The target is a MarR family winged helix-turn-helix transcriptional regulator from Paraburkholderia.

Target sequence: MNDADCFDASHGFAMRRAARYISKLYERHLKAAALTPTQFAILGRLSGGEKLTFCELADTLLLDRTTLVRAASALRRARLVRAEATGDDARTLHFALTDEGRAAHRAARPLWDAAQQELEREFGRERAQGLRRELLELAKLGRR

Starting minibinder: MTPQERRIAELLQQIDGVNRAADEGESEELKAEFNRLAEELRQAMGVSENEAQMTAVRAYEEANA

A model of the two together, with the target as the first chain:
Amino acid sequence: MNDADCFDASHGFAMRRAARYISKLYERHLKAAALTPTQFAILGRLSGGEKLTFCELADTLLLDRTTLVRAASALRRARLVRAEATGDDARTLHFALTDEGRAAHRAARPLWDAAQQELEREFGRERAQGLRRELLELAKLGRR
Amino acid sequence: MTPQERRIAELLQQIDGVNRAADEGESEELKAEFNRLAEELRQAMGVSENEAQMTAVRAYEEANA
Repeated sequence: MNDADCFDASHGFAMRRAARYISKLYERHLKAAALTPTQFAILGRLSGGEKLTFCELADTLLLDRTTLVRAASALRRARLVRAEATGDDARTLHFALTDEGRAAHRAARPLWDAAQQELEREFGRERAQGLRRELLELAKLGRR
Repeated sequence: MTPQERRIAELLQQIDGVNRAADEGESEELKAEFNRLAEELRQAMGVSENEAQMTAVRAYEEANA
């Protein structure tokens, strides 16, 4: 048995290699907007005007809590998001975009589109869409 | 300072340590440790998870100001 074949056959190894490629692709494109892919995703989720609690934001974006703590801190320090009381429970804060956050997301969207287009050009549009569907199905198994 | 307030301060320091370690490289162990500490923080504070997590966000902001 060849150990190199076990490495290449590993589902986990293959996914980590693909994830590294994807992360670098999106990071490279979003660098001009000074946003990480996680930060862009948070801004995008809030861009429809919805206000979300910490847990709602983490769950809908499938983010680990520690990842969201750090990303939310950075976005608040940059004044791109704010936390505010809404509804009946003043103790529960919701994240919302600031005017600067809306502008930052709008300015970054073409960069995100360019990353999407590069992936589709390099891998194939239908292949990329099919891969995304399978990965989202797999991710549901890890839902907390 | 009450024993409860001291416990909360200790948990926030531990949470901050986990977040700093995660900045250098995330791992499943660090994620699990964060979740455990955050639940203990929630229980010690007697609040919702949302309120406890926002406390952790503010603490991390101050530590990185």

All structures and effects on binding described here come from computation rather than experiment.

## Mutant 1: Glu51 and Gln53

Changing Glu51 to Asp and Gln53 to Phe, both in binder helix 3, is predicted to impair binding severely. In the starting design, Glu51 rests against target Arg91, and Gln53 against target Phe54 and Arg65. The mutant cannot be placed reliably on the target, so there are no new contacts to read. The shorter acid may lose reach, or the rigid ring may fit poorly, but the two effects cannot be separated.

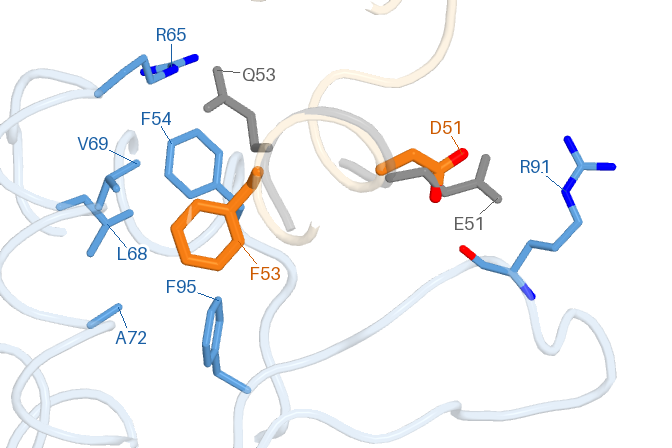
Gln53 to Phe and Glu51 to Asp, with old side chains gray, new ones orange, and target residues including Phe54, Arg65 and Arg91 blue. Throughout, dashed lines are the polar contacts of just the one model drawn; the text counts only contacts that most of the models share.

## Mutant 2: Phe34 and Tyr60

With Phe34 to Met in helix 2 and Tyr60 to Ser in helix 3, the binder ranks far worse than the starting design, which remains the incumbent. Both original rings lie along one target helix, Phe34 against its Arg65, Thr66 and Val69, and Tyr60 against its Val69, Arg70 and Ser73. Without them no dependable binding mode emerges, plausibly because too much covering surface is lost.

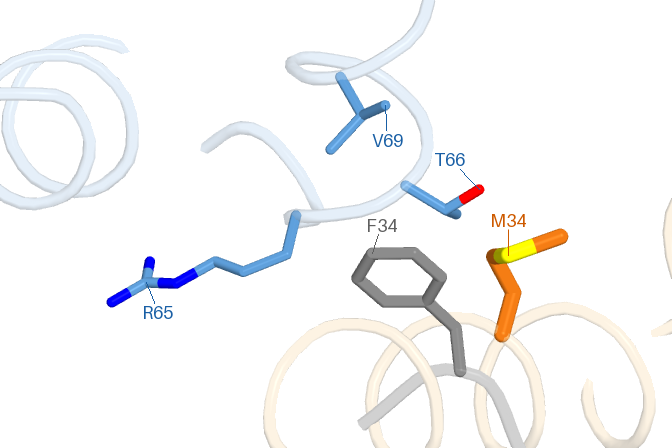
Phe34 to Met, overlaid on the earlier design's pose, beside target Arg65, Thr66 and Val69.

## Mutant 3: Lys31

Lys31 to Glu, in binder helix 2, comes out far behind in the prediction. The lysine lies against target Asp64 and forms a salt bridge with it. The mutant's position is uncertain, but replacing that attraction with two neighbouring negative charges is a likely cause.

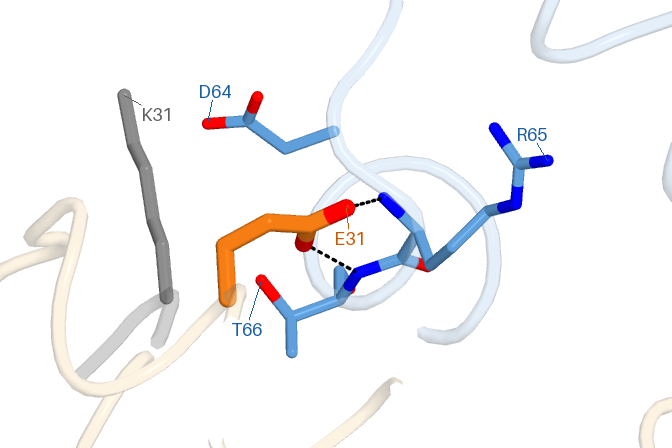
Lys31 to Glu near target Asp64, Arg65 and Thr66.

## Mutant 4: Phe34

Predicted binding is sharply reduced by Phe34 to Met alone. The ring's contacts with target Arg65, Thr66 and Val69 give way to no trustworthy arrangement, so this substitution is damaging even with binder Tyr60 intact. Methionine is hydrophobic too, which suggests that the site needs the broad, rigid face of a ring.

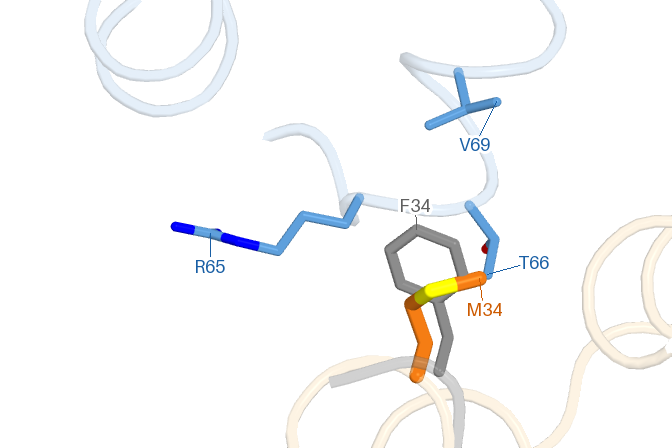
Phe34 to Met with target Arg65, Thr66 and Val69.

## Mutant 5: Phe34

The binder with Phe34 to Asp ranks far worse than the incumbent. An acid might in principle pair with target Arg65, but no convincing complex forms in the model. Small and costly to strip of water, aspartate probably cannot replace the ring over target Thr66 and Val69.

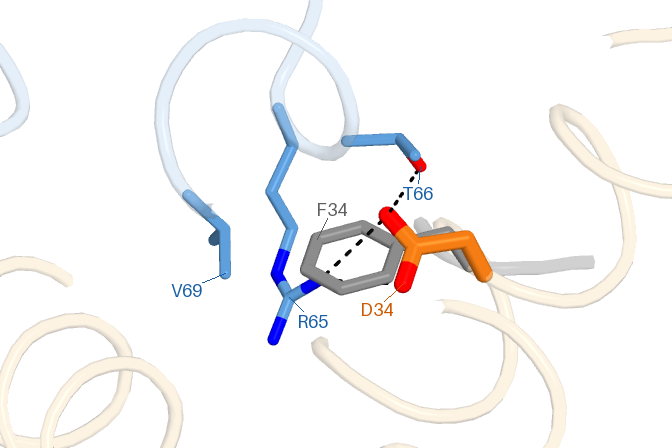
Phe34 to Asp beside target Arg65, Thr66 and Val69.

## Mutant 6: Tyr60

The modelled interface improves with Tyr60 to Phe in binder helix 3, and this mutant becomes the incumbent. The ring still meets target Arg70 and Ser73, though no longer Val69, and binder Val57 gains a backbone hydrogen bond to target Ser73. The tyrosine hydroxyl had no hydrogen bond to the target, so removing it may spare a desolvation cost or let the helix settle differently.

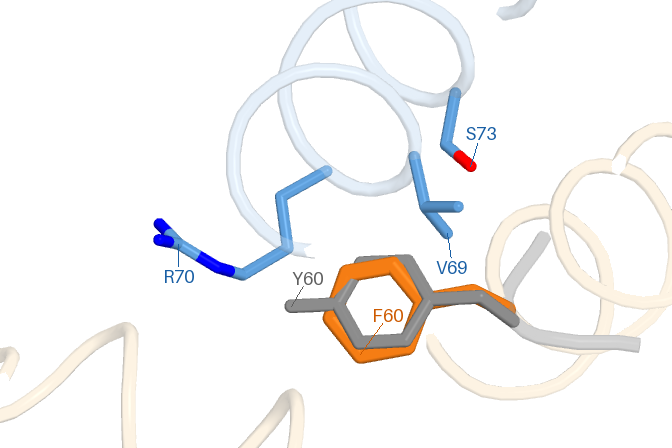
Tyr60 to Phe with target Val69, Arg70 and Ser73.

## Mutant 7: Ala56 and Ala65

Ala56 to Ile in helix 3 and Ala65 to Gln at the binder's C terminus together come out ahead in the prediction, and both are kept. Ile56 touches target Val69 as the alanine did, but offers more hydrophobic surface, while residue 65 only grazes target Arg77 in either form. That makes isoleucine the likelier contributor, although neither substitution is tested alone.

Elsewhere, the binder's ring at position 60 regains target Val69, and binder Asn19 shifts its hydrogen bonding from target Thr66 to Arg70. Binder Glu26 loses a hydrogen bond to target Thr67 but also escapes the like charge of target Asp64.

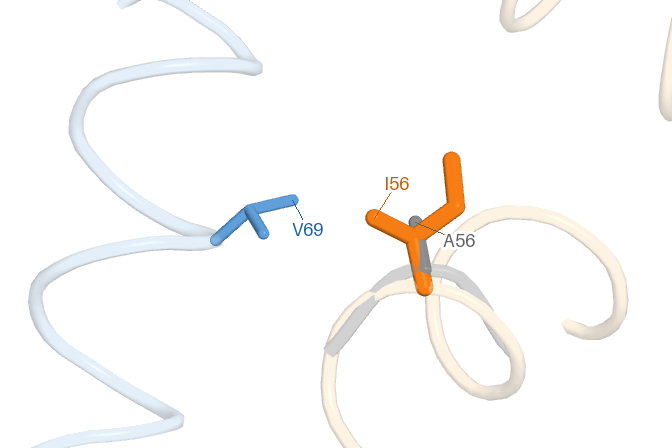
Ala56 to Ile beside target Val69.

## Mutant 8: Lys31

With Lys31 to Asp in the binder, the modelled interface deteriorates greatly. The aspartate makes a hydrogen bond to target Thr66, but it sits against target Asp64 with repulsion in place of the salt bridge. Both acids have now fared badly here, which supports a need for complementary charge.

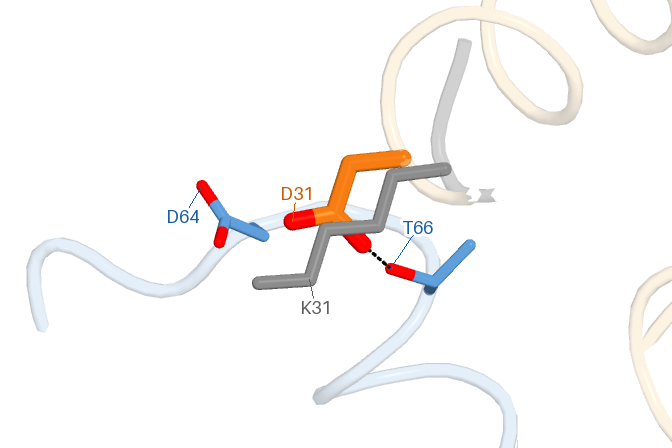
Lys31 to Asp near target Asp64 and Thr66.

## Mutant 9: Asn19 and Ala22

Asn19 to Leu and Ala22 to Leu, a turn apart in binder helix 1, are predicted to improve binding and pass into the incumbent. Leu19 trades the asparagine's hydrogen bonds with target Arg70 for packing against target Thr66, Val69 and Arg70. Leu22 reaches target Thr66 and Arg70, where alanine only brushed the arginine. The threonine methyl, the valine and the arginine's aliphatic stem appear to form a patch that suits nonpolar partners, though the credit belongs to the pair.

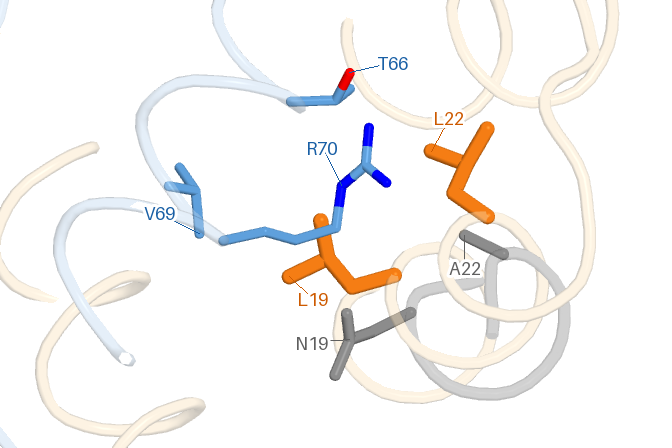
Asn19 to Leu and Ala22 to Leu with target Thr66, Val69 and Arg70.

## Mutant 10: Leu22 and Asn50

Predicted binding is essentially unchanged by Leu22 to Ala in helix 1 with Asn50 to Asp in helix 3, so the incumbent stays. Ala22 keeps contact with target Arg70, but both it and binder Leu19 lose target Thr66. Asn50 hydrogen bonds to the backbone of target Phe54 and Leu93, whereas Asp50 bonds to that of Phe54 and Cys55, and also to target Thr53. Binder Glu26 gains hydrogen bonds to target Thr66 and Thr67. Polar gains may offset lost packing, or neither substitution may matter much.

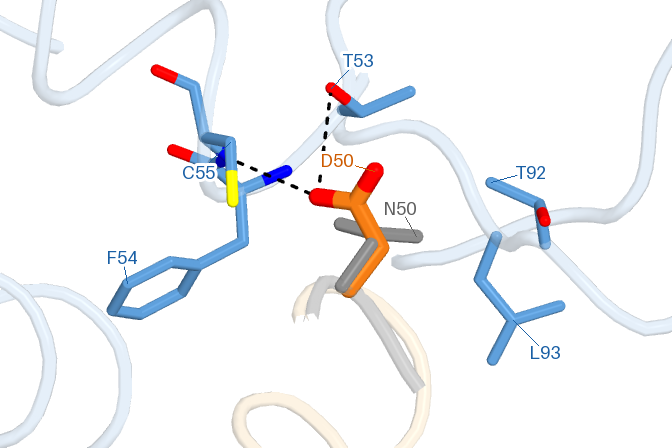
Asn50 to Asp among target Thr53, Phe54, Cys55, Thr92 and Leu93.

## Mutant 11: Leu22 and Arg58

Leu22 to Met in helix 1 with Arg58 to Met in helix 3 ranks about level with the incumbent and is not kept. Met22 covers target Thr66 and Arg70 as leucine did. Met58 settles against target Arg76 and Leu93, which the arginine hardly reached, while binder Leu19 loses target Thr66. The added contact brings no net predicted benefit.

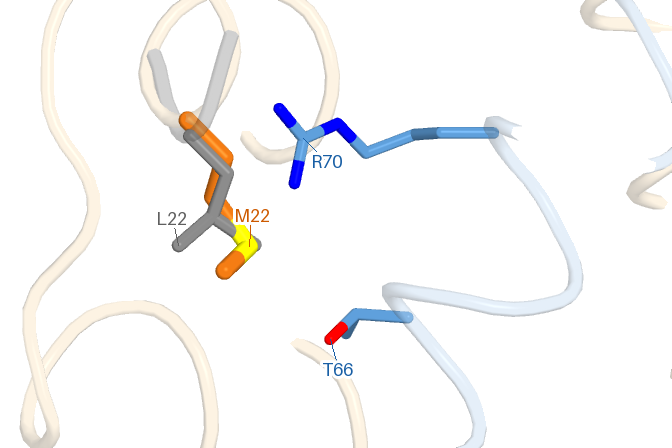
Leu22 to Met beside target Thr66 and Arg70.

## Mutant 12: Gln65

Gln65 to Lys, at the binder's tip, leaves predicted binding about the same, and the incumbent stands. Either side chain only skims target Arg77, probably too loosely for the added positive charge to matter.

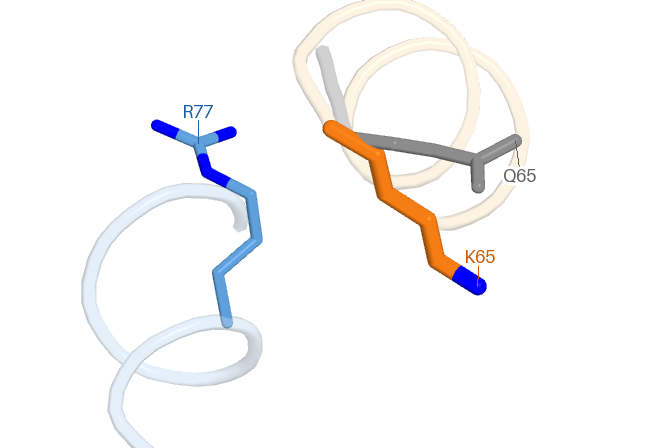
Gln65 to Lys near target Arg77.

## Mutant 13: Gln53 and Val57

Gln53 to Trp and Val57 to Trp, in binder helix 3, put the mutant far behind in the prediction. Trp53 retains target Phe54 and Arg65. Val57 sat against target Phe54, Val69 and Ala72; Trp57 leaves Phe54 and spreads to target residues including Arg76, Ala83 and Phe95. Meanwhile binder Lys31, Phe34 and Glu61 lose packing against target Asp64, Val69 and Arg77, respectively. The bulky rings may make their own contacts at the cost of unseating the rest of the interface.

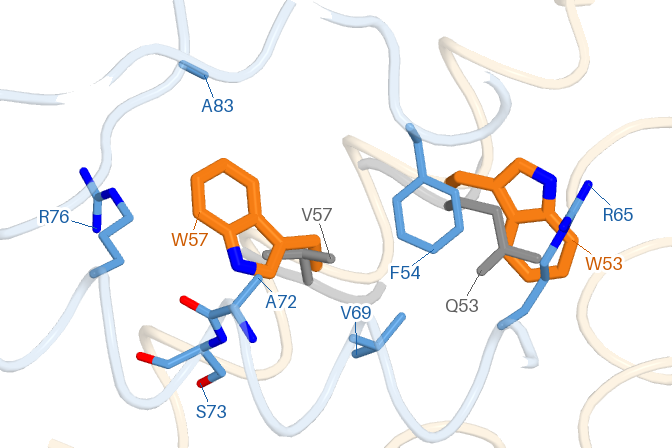
Val57 to Trp and Gln53 to Trp among target residues including Phe54, Arg65, Val69, Ala72 and Arg76.

## Mutant 14: Gln53 and Glu61

The modelled interface deteriorates badly with Gln53 to Lys and Glu61 to Gln in binder helix 3. Lys53 keeps the glutamine's neighbours but brings a positive charge close to target Arg65. Gln61 still touches target Arg76 and Arg77, but loses Ser73 and the salt bridge to Arg76. Both substitutions make the binder more positive opposite an arginine-rich surface, so either could be responsible, and some new packing elsewhere does not compensate.

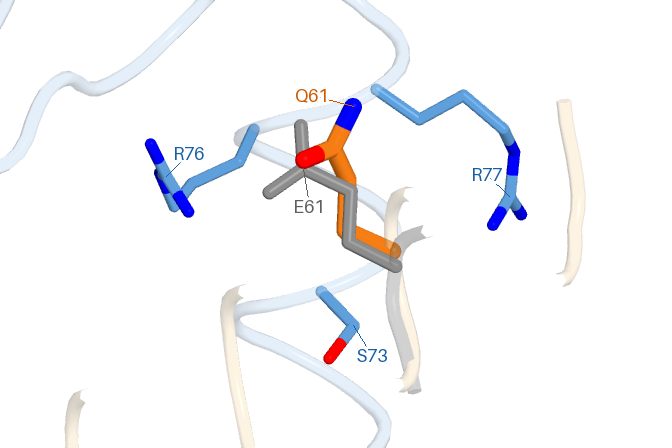
Glu61 to Gln with target Ser73, Arg76 and Arg77.

## Mutant 15: Asp23 and Arg58

Asp23 to Leu in helix 1 and Arg58 to Lys in helix 3 make little difference to predicted binding, and neither is retained. Leu23 replaces a salt bridge to target Arg70 with nonpolar contact, while Lys58 stays at the fringe of target Arg76 and Leu93. That salt bridge seems replaceable, perhaps because binder Glu26 also pairs with target Arg70.

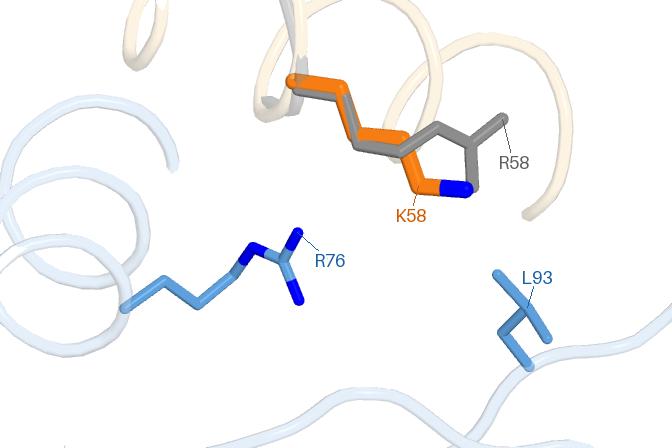
Arg58 to Lys near target Arg76 and Leu93.

## Mutant 16: Phe34 and Glu51

Combining Phe34 to Tyr in helix 2 with Glu51 to Gln in helix 3 gives a near tie in the prediction, leaving the incumbent in place. Tyr34 holds target Arg65 and Thr66 but not Val69. Gln51 stays against target Arg91 and adds a hydrogen bond to its backbone. Set beside methionine and aspartate, tyrosine supports an aromatic preference at position 34, although Gln51 could mask a cost.

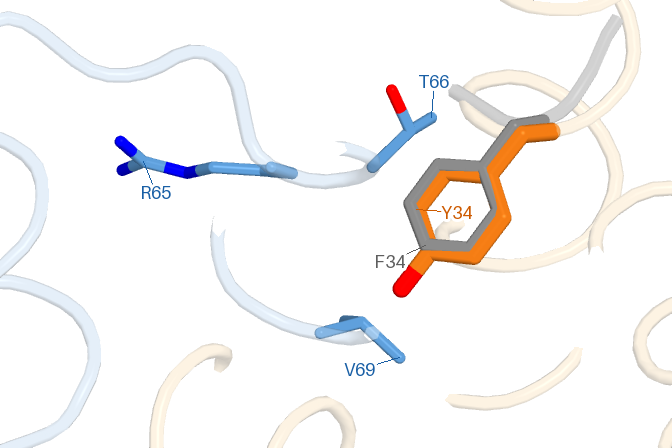
Phe34 to Tyr beside target Arg65, Thr66 and Val69.

## The final design

The best design is mutant 9, which ranks far better than the start and has a confidently predicted interface. It carries Asn19 to Leu, Ala22 to Leu, Ala56 to Ile, Tyr60 to Phe and Ala65 to Gln.

Final sequence: MTPQERRIAELLQQIDGVLRALDEGESEELKAEFNRLAEELRQAMGVSENEAQMTIVRAFEEANQ

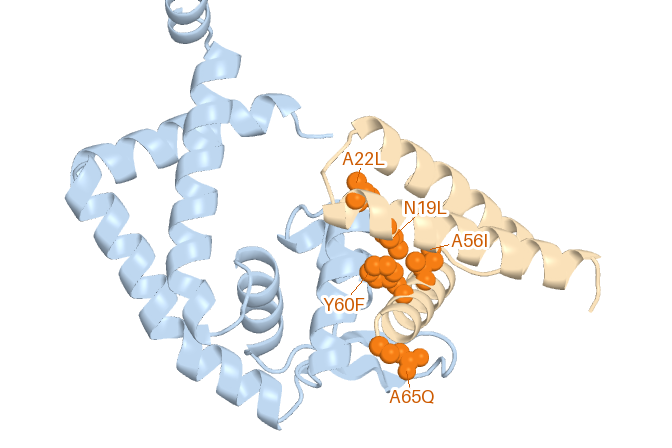
The final complex, with the target pale blue, the binder pale orange and side chains that differ from the start as orange spheres.

## What this target wants

The predictions favor nonpolar cover over the target helix bearing Thr66, Val69 and Arg70. On the binder, that means an aromatic ring at 34, phenylalanine over tyrosine at 60, and aliphatic side chains at 19, 22 and 56, though these three were only changed in paired substitutions and position 22 appears tolerant.

Around that patch they favor complementary charge, most clearly binder Lys31 against target Asp64. The best design also keeps binder Glu26, Glu49 and Glu61 paired with target Arg70, Arg65 and Arg76, respectively, and binder Asn50 hydrogen bonded to the target backbone. Binder Gln53, Met54 and Val57 fit around target Phe54, while binder positions 23, 58 and 65 seem permissive.

The models disfavor an acid at binder position 31, and methionine or aspartate at 34. On the evidence of paired substitutions, they also argue against large rings at 53 and 57, and against making 53 and 61 more positive opposite the target's arginines.